Mutating a nanobody against a Cryobacterium ANTAR domain

The starting design is a nanobody that lies against a mostly helical face of an ANTAR domain-containing protein from Cryobacterium, making most of its contacts through CDR3.

Target: MTIESRQQIRQSESWYNPQVHQATGVIIAQTHADPDEALRRLVGHAESTGCPVDAVAADVIARRITFT

Starting nanobody: QVQLVESGGGLVQPGGSLRLSCAASGFEFSLTSLAWFRQAPGKEREGVSWLDTSGRDATYVDSVKDRFTISRHNANNTVYLQMNMLKPEDTAIYYCAAEYSFRPLTPEEEYKYWGQGTQVTVSS

Structure prediction before any mutation:
Amino acid sequence: MTIESRQQIRQSESWYNPQVHQATGVIIAQTHADPDEALRRLVGHAESTGCPVDAVAADVIARRITFT
Amino acid sequence: QVQLVESGGGLVQPGGSLRLSCAASGFEFSLTSLAWFRQAPGKEREGVSWLDTSGRDATYVDSVKDRFTISRHNANNTVYLQMNMLKPEDTAIYYCAAEYSFRPLTPEEEYKYWGQGTQVTVSS
């Protein structure tokens, strides 16, 4: 583990869930929903499956989950 | 279990200050836009202040502008309303509200999460 890796991790933790913003962009492209609806779909999926919202966001970015 | 719990209300003299807190649990607080609403006796509930997810885009109703400041601390899941230069017309029950939205000005009917309110009374 390098000093750059530690700084990168701390920078990620200080940001406002950038993966959530990326995931909402993917959902918008998939569904034509507006940004607020995309956010609510992401959180709704996390709640219904019992998964952390960050894990769902990663799955959406990787296209392991698709919304329609 | 979703909760928003307001605190910090009370009795204060005109010109005084109060800081309201609203502690959240049971939902993704950092992904919400936040608002404070108030309801005076015999009146309809009205919006007071709104804050986006980032904590940088704050909006105020004209009657409280330059006297009230909304802020959020995502690490403690808490939203605050600093109220300065209080007037008798500010007397009301104050409610915090939250909804998943990137917009700071979310219409009142869209807020899903609400507290039970805290009484603020401004009187000599």

Numbering is sequential along each chain, with no antibody scheme. Nothing here has been measured: every structure and outcome is a prediction.

In CDR3, Y100 rests against target L39 and V43, and F102 against target H21, T24, P35 and L39. Their backbones hydrogen-bond to target R40 and D36, respectively. Target D36 also takes a hydrogen bond from S101 and a salt bridge from R103, while target R40 pairs with E99 and E110. In CDR1, E28 and L31 meet target V53, and in CDR2, T53 leans on target Y16. Each candidate is made from the incumbent, the best design so far, and judged against it. Mutations always refer to the nanobody.

1. Y100R is predicted to bind far more weakly. The tyrosine covers target L39 and V43, but with arginine the model cannot place the nanobody reliably. A positive charge probably suits neither that hydrophobic patch nor the neighboring target R40.

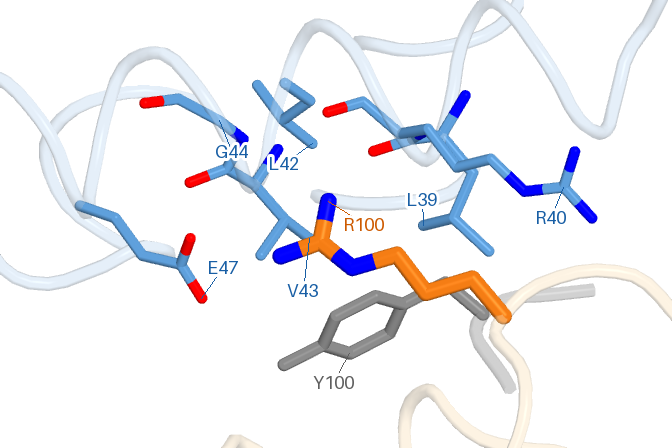
Y100R overlaid on the earlier pose near target L39, R40, V43 and E47, with the old side chain gray, the new one orange and target residues blue. The close-ups each come from a single predicted structure, whose polar contacts are dashed; a bond that most other predictions lack is treated as absent in the text.

2. S30H, S54T, Y100L and R103P together make binding much less likely, by the model. No convincing complex emerges. Proline removes the R103 salt bridge to target D36 and constrains the CDR3 backbone, which could matter, but four simultaneous changes leave the cause open.

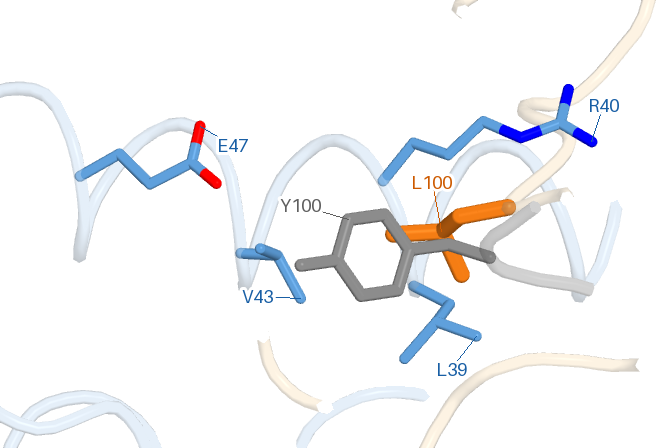
Y100L overlaid on the earlier pose, with target L39, R40, V43 and E47.

3. With T53A, predicted affinity rises, and this candidate becomes the incumbent. The threonine lies against target Y16, whereas alanine makes no lasting contact. That interaction is evidently dispensable, though the contacts do not explain why removing it helps.

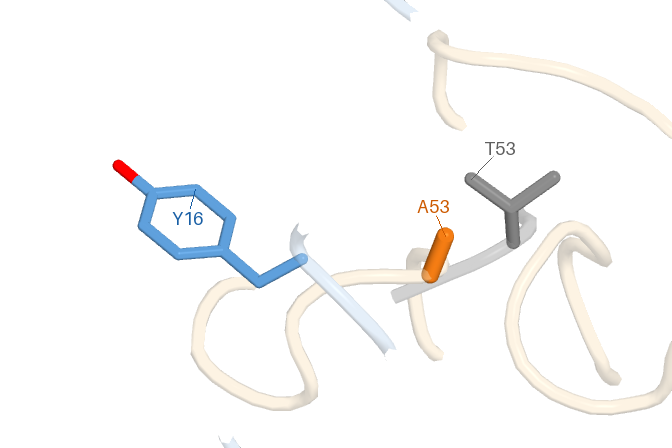
T53A beside target Y16.

4. The combination of A53R, E99W, L105I and T106I is predicted to bind more tightly, and all four are carried forward. Nanobody position 99 gives up its salt bridge to target R40 and sets a tryptophan against it, plausibly a cation–π interaction, while E110 still supplies a counter-charge. The new R53 grazes target W15, I106 grazes target R40, and I105 stays clear. Nanobody E28 also gains contact with target V43. No single mutation can take the credit.

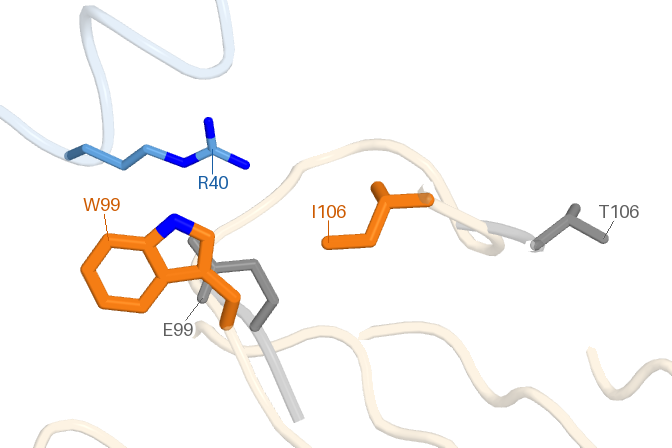
E99W and T106I around target R40.

5. E28L, R53V, S54W and E110W are computed to be strongly unfavorable as a set. Nanobody L28 keeps the glutamate's contacts with target V43 and V53. However, position 54 trades its contact with target W15 for a faint one with target Y16, and position 53 loses touch. Tryptophan at 110 also abolishes the remaining salt bridge to target R40, a plausible part of the cost.

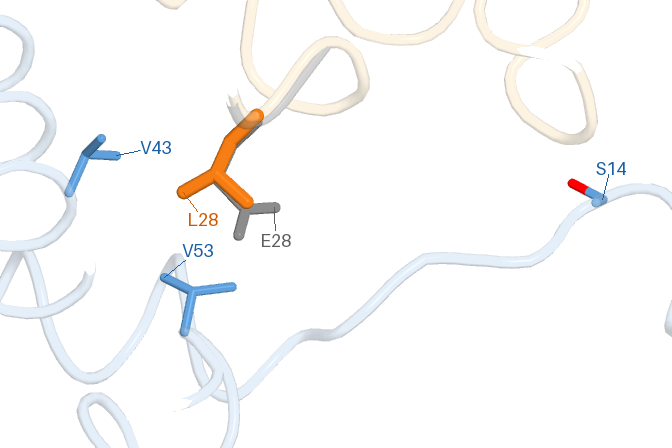
E28L with target S14, V43 and V53.

6. Predicted affinity falls with T32L, W99I, I106R and P107R. Isoleucine still meets target R40, but without an aromatic face, and the other three new side chains make no stable target contact. Nanobody E110 loses its salt bridge to target R40, perhaps distracted by the two new arginines nearby. A new hydrogen bond from nanobody E28 to the backbone of target V53 does not make up the difference.

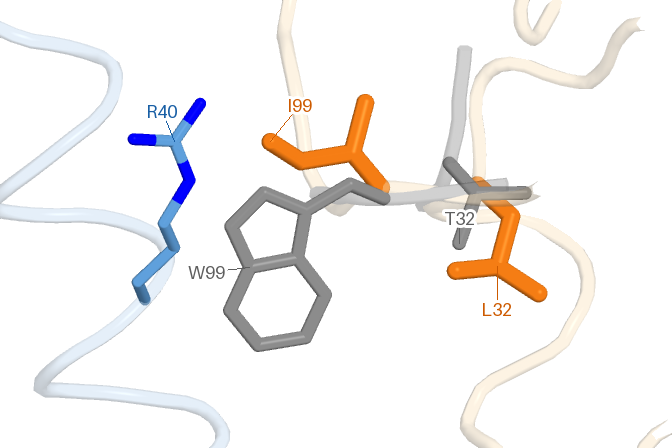
W99I and T32L, shown with target R40.

7. E28V leaves predicted affinity about where it was, and the incumbent stays. Valine keeps the contact with target V43 and drops the one with target V53. Neither that contact nor the negative charge seems essential at this nanobody position.

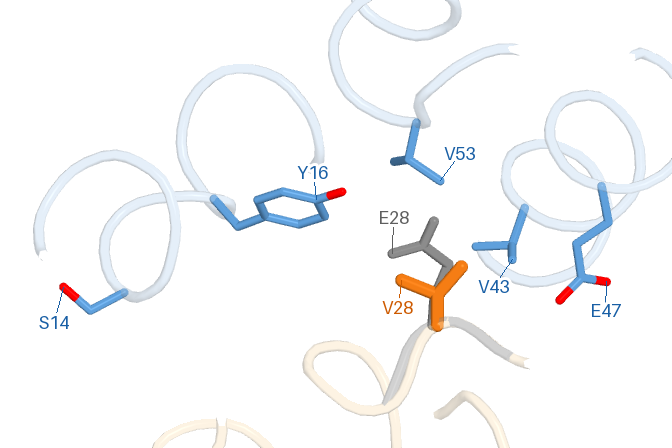
E28V with target S14, Y16, V43, E47 and V53.

8. Y100D is much less likely to bind, by the model. In the incumbent, the tyrosine lies across target L39, R40 and V43 and hydrogen-bonds to target E47. With aspartate, no reliable binding mode is found. Since arginine fares similarly, this patch appears to reject either charge, even one that might have paired with target R40.

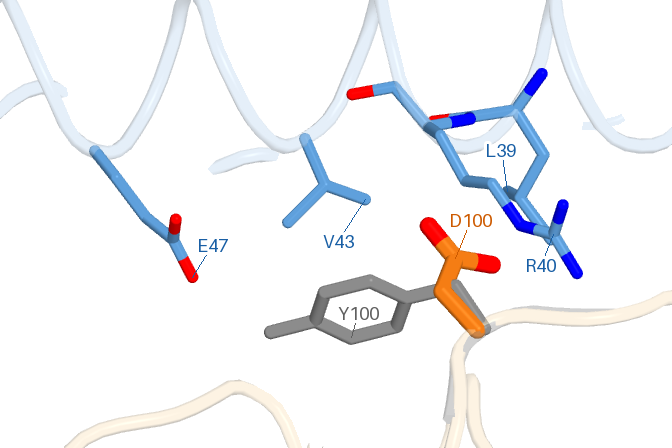
Y100D overlaid on the earlier pose, with target L39, R40, V43 and E47.

9. The candidate carrying E28D, L31W, S54L and S101L is predicted to bind far more weakly. Its placement is too uncertain to read new contacts. Leucine cannot reproduce the S101 side-chain hydrogen bond to target D36, and tryptophan may crowd the space L31 occupies between target S14 and V53. Either could contribute.

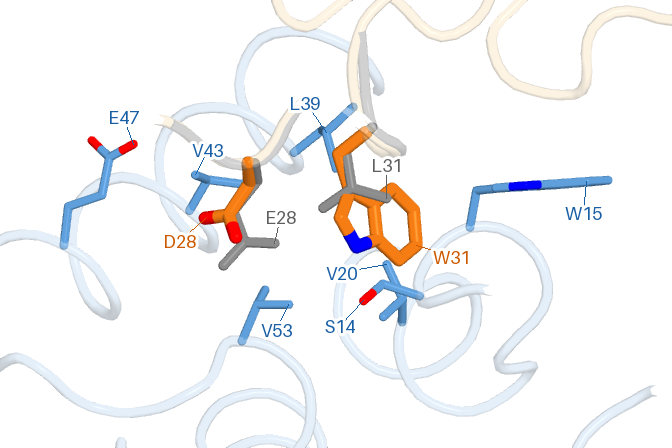
L31W and E28D overlaid on the earlier pose, with target S14, W15, V20, V43 and V53.

10. S30R, L31A, S101T and I106L bring a steep fall in predicted affinity. The nanobody shifts, and its R30 now lies against target W15 and forms a salt bridge with target D54. Its S54 gains contacts with target S14 and Y16, and T101 preserves the hydrogen bond to target D36. But alanine at 31 only brushes target L39 and V43, L106 makes no lasting contact, and E110 loses target R40. The gains at the edge apparently cannot offset what is given up.

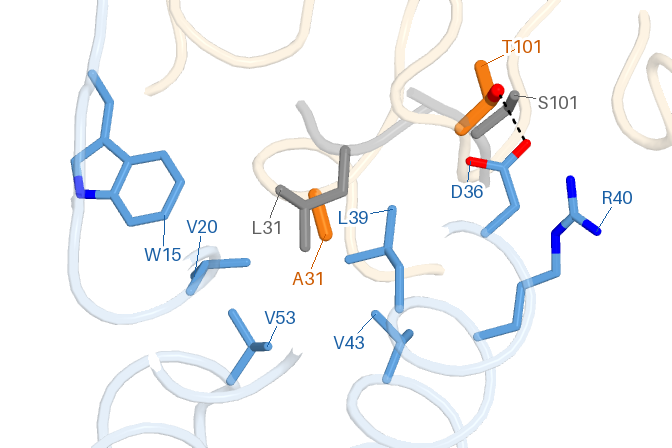
L31A and S101T with target V20, D36, L39, R40, V43 and V53.

11. Y100L is computed to be roughly neutral, so the tyrosine stays. Leucine retains the contacts with target L39, R40 and V43 and the backbone hydrogen bond to R40, losing only the bond to target E47. Hydrophobic coverage thus seems to matter more than the ring or its hydroxyl. This also points toward the other mutations in candidate 2, although that had a different parent.

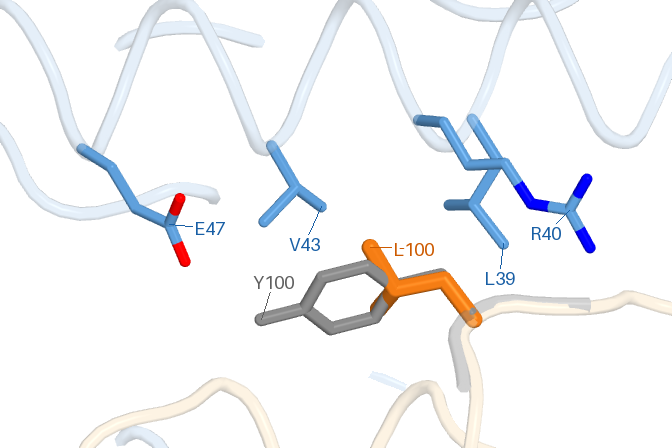
Y100L against target L39, R40, V43 and E47.

12. W99L, Y100I, S101K and Y113W make the nanobody far less likely to bind, by the model. No dependable pose remains. Three consecutive CDR3 residues that engage target D36, L39, R40 and V43 change at once, while Y113 only skims target E47 in the incumbent. Disruption of that central stretch is the likelier cause, but the individual effects cannot be separated.

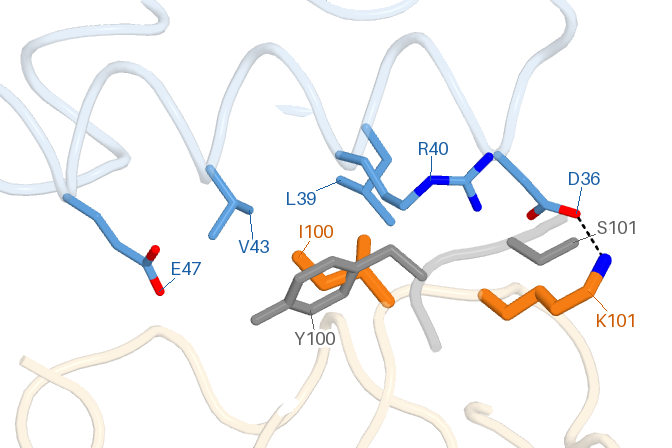
Y100I and S101K with target D36, L39, R40, V43 and E47.

13. With W99Y, predicted affinity is essentially unchanged, and the incumbent keeps its tryptophan. Tyrosine also lies against target R40, suggesting that either aromatic ring can serve the arginine's flat, charged guanidinium group.

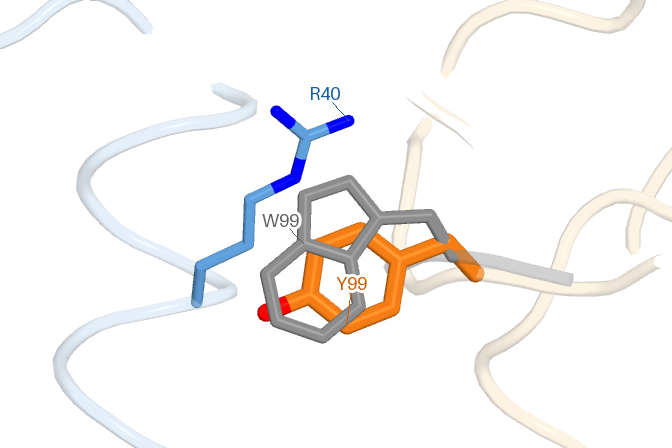
W99Y beside target R40.

14. W99I alone is predicted to bind much more weakly. Isoleucine still contacts target R40, and nanobody E110 even moves away from the like-charged target D36, so the contacts alone do not explain the drop. Set beside the tyrosine result, it suggests that a branched aliphatic side chain cannot replace an aromatic face here. It may also account for the loss in candidate 6, though that was smaller.

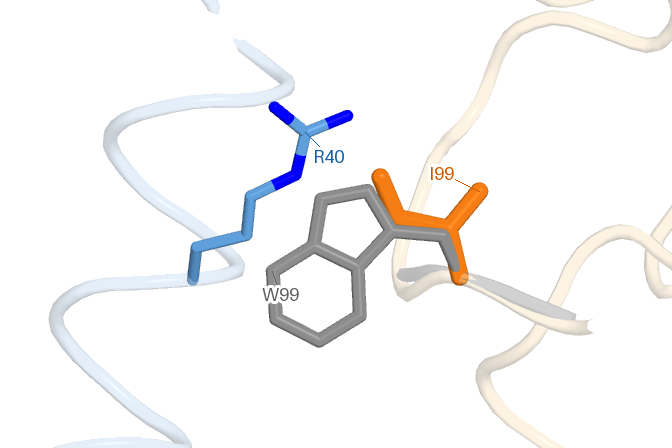
W99I beside target R40.

15. Together, S54A, S101D, F102W and I106R are computed to be highly unfavorable. The model finds no trustworthy arrangement of the two proteins. Aspartate at 101 would put a negative charge beside target D36 in place of a hydrogen bond, and tryptophan may be too large where F102 meets target T24, P35 and L39. Neither is tested alone.

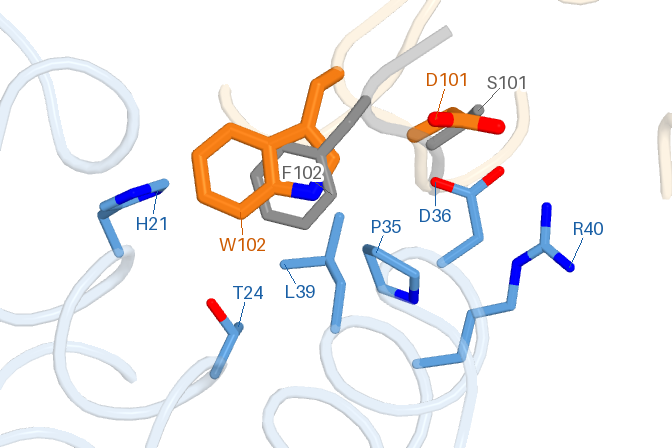
F102W and S101D overlaid on the earlier pose, with target T24, P35, D36, L39 and R40.

16. Predicted affinity drops sharply with L31Y, S54T, Y100M and S101P. Again the complex is too uncertain to interpret. Proline removes both the hydroxyl and the backbone NH at 101, opposite target D36, and tyrosine adds bulk near target S14 and V53. Methionine is hydrophobic, like the leucine tolerated at 100, so it need not be responsible.

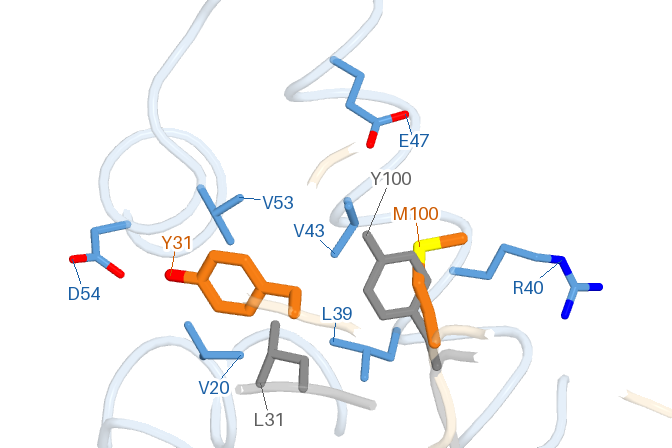
Y100M and L31Y with target V20, L39, R40, V43 and V53.

17. F102L is predicted to bind more weakly. Leucine keeps target P35 and L39 and the backbone hydrogen bond to target D36, but no longer reaches target T24. Nanobody Y100 also stops packing against target R40. The larger phenyl ring probably fills this site better and helps seat the loop.

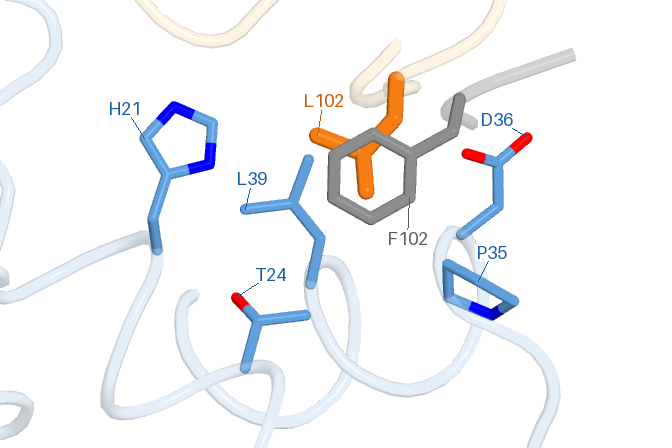
F102L with target H21, T24, P35, D36 and L39.

18. S30D, R53P, D57R and W99E make binding less likely, by the model. Glutamate at 99 restores the original salt bridge to target R40, but nanobody Y100 stops packing against that arginine and E28 loses target V43. Proline only grazes target W15, as the arginine did, and positions 30 and 57 make no lasting contact. The result fits a preference for an aromatic at 99 without isolating it.

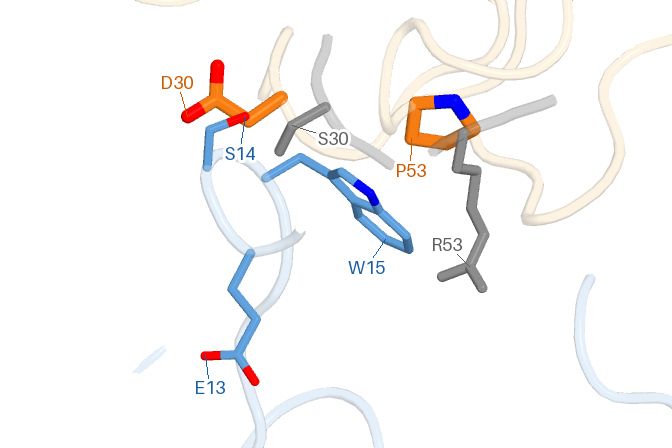
R53P and S30D near target E13, S14 and W15.

The best design overall is candidate 4, which differs from the start by T53R, E99W, L105I and T106I. It is predicted to bind far more tightly than the starting nanobody, with moderate confidence in the modelled interface.

Final nanobody: QVQLVESGGGLVQPGGSLRLSCAASGFEFSLTSLAWFRQAPGKEREGVSWLDRSGRDATYVDSVKDRFTISRHNANNTVYLQMNMLKPEDTAIYYCAAWYSFRPIIPEEEYKYWGQGTQVTVSS

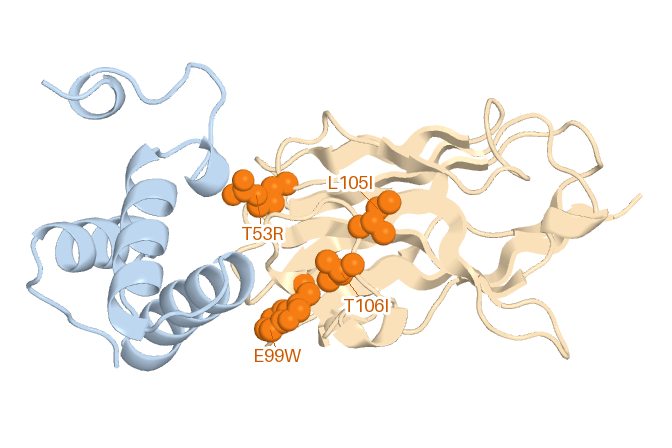
The final complex, with the target pale blue, the nanobody pale orange and side chains that differ from the start as orange spheres.

The predictions favor a binder whose CDR3 residues 99 to 103 cover the target helix bearing D36, L39, R40 and V43. Position 99 does best with an aromatic, tryptophan or tyrosine, against target R40. Position 100 needs a hydrophobic side chain over target L39 and V43, with tyrosine and leucine about equal. At 102, phenylalanine is preferred over leucine for spanning target T24, P35 and L39.

The favored designs also keep S101 and R103 on target D36, E110 on target R40, and L31 on target V53. The evidence here is weaker, because these positions change only in combinations. Nanobody position 28 tolerates valine, and position 53 need not touch target Y16.

The clearest things to avoid are a charge at 100, isoleucine at 99 and the smaller leucine at 102. Bulky, charged or proline replacements at 101, and loss of the E110 salt bridge, also consistently accompany weaker predicted binding.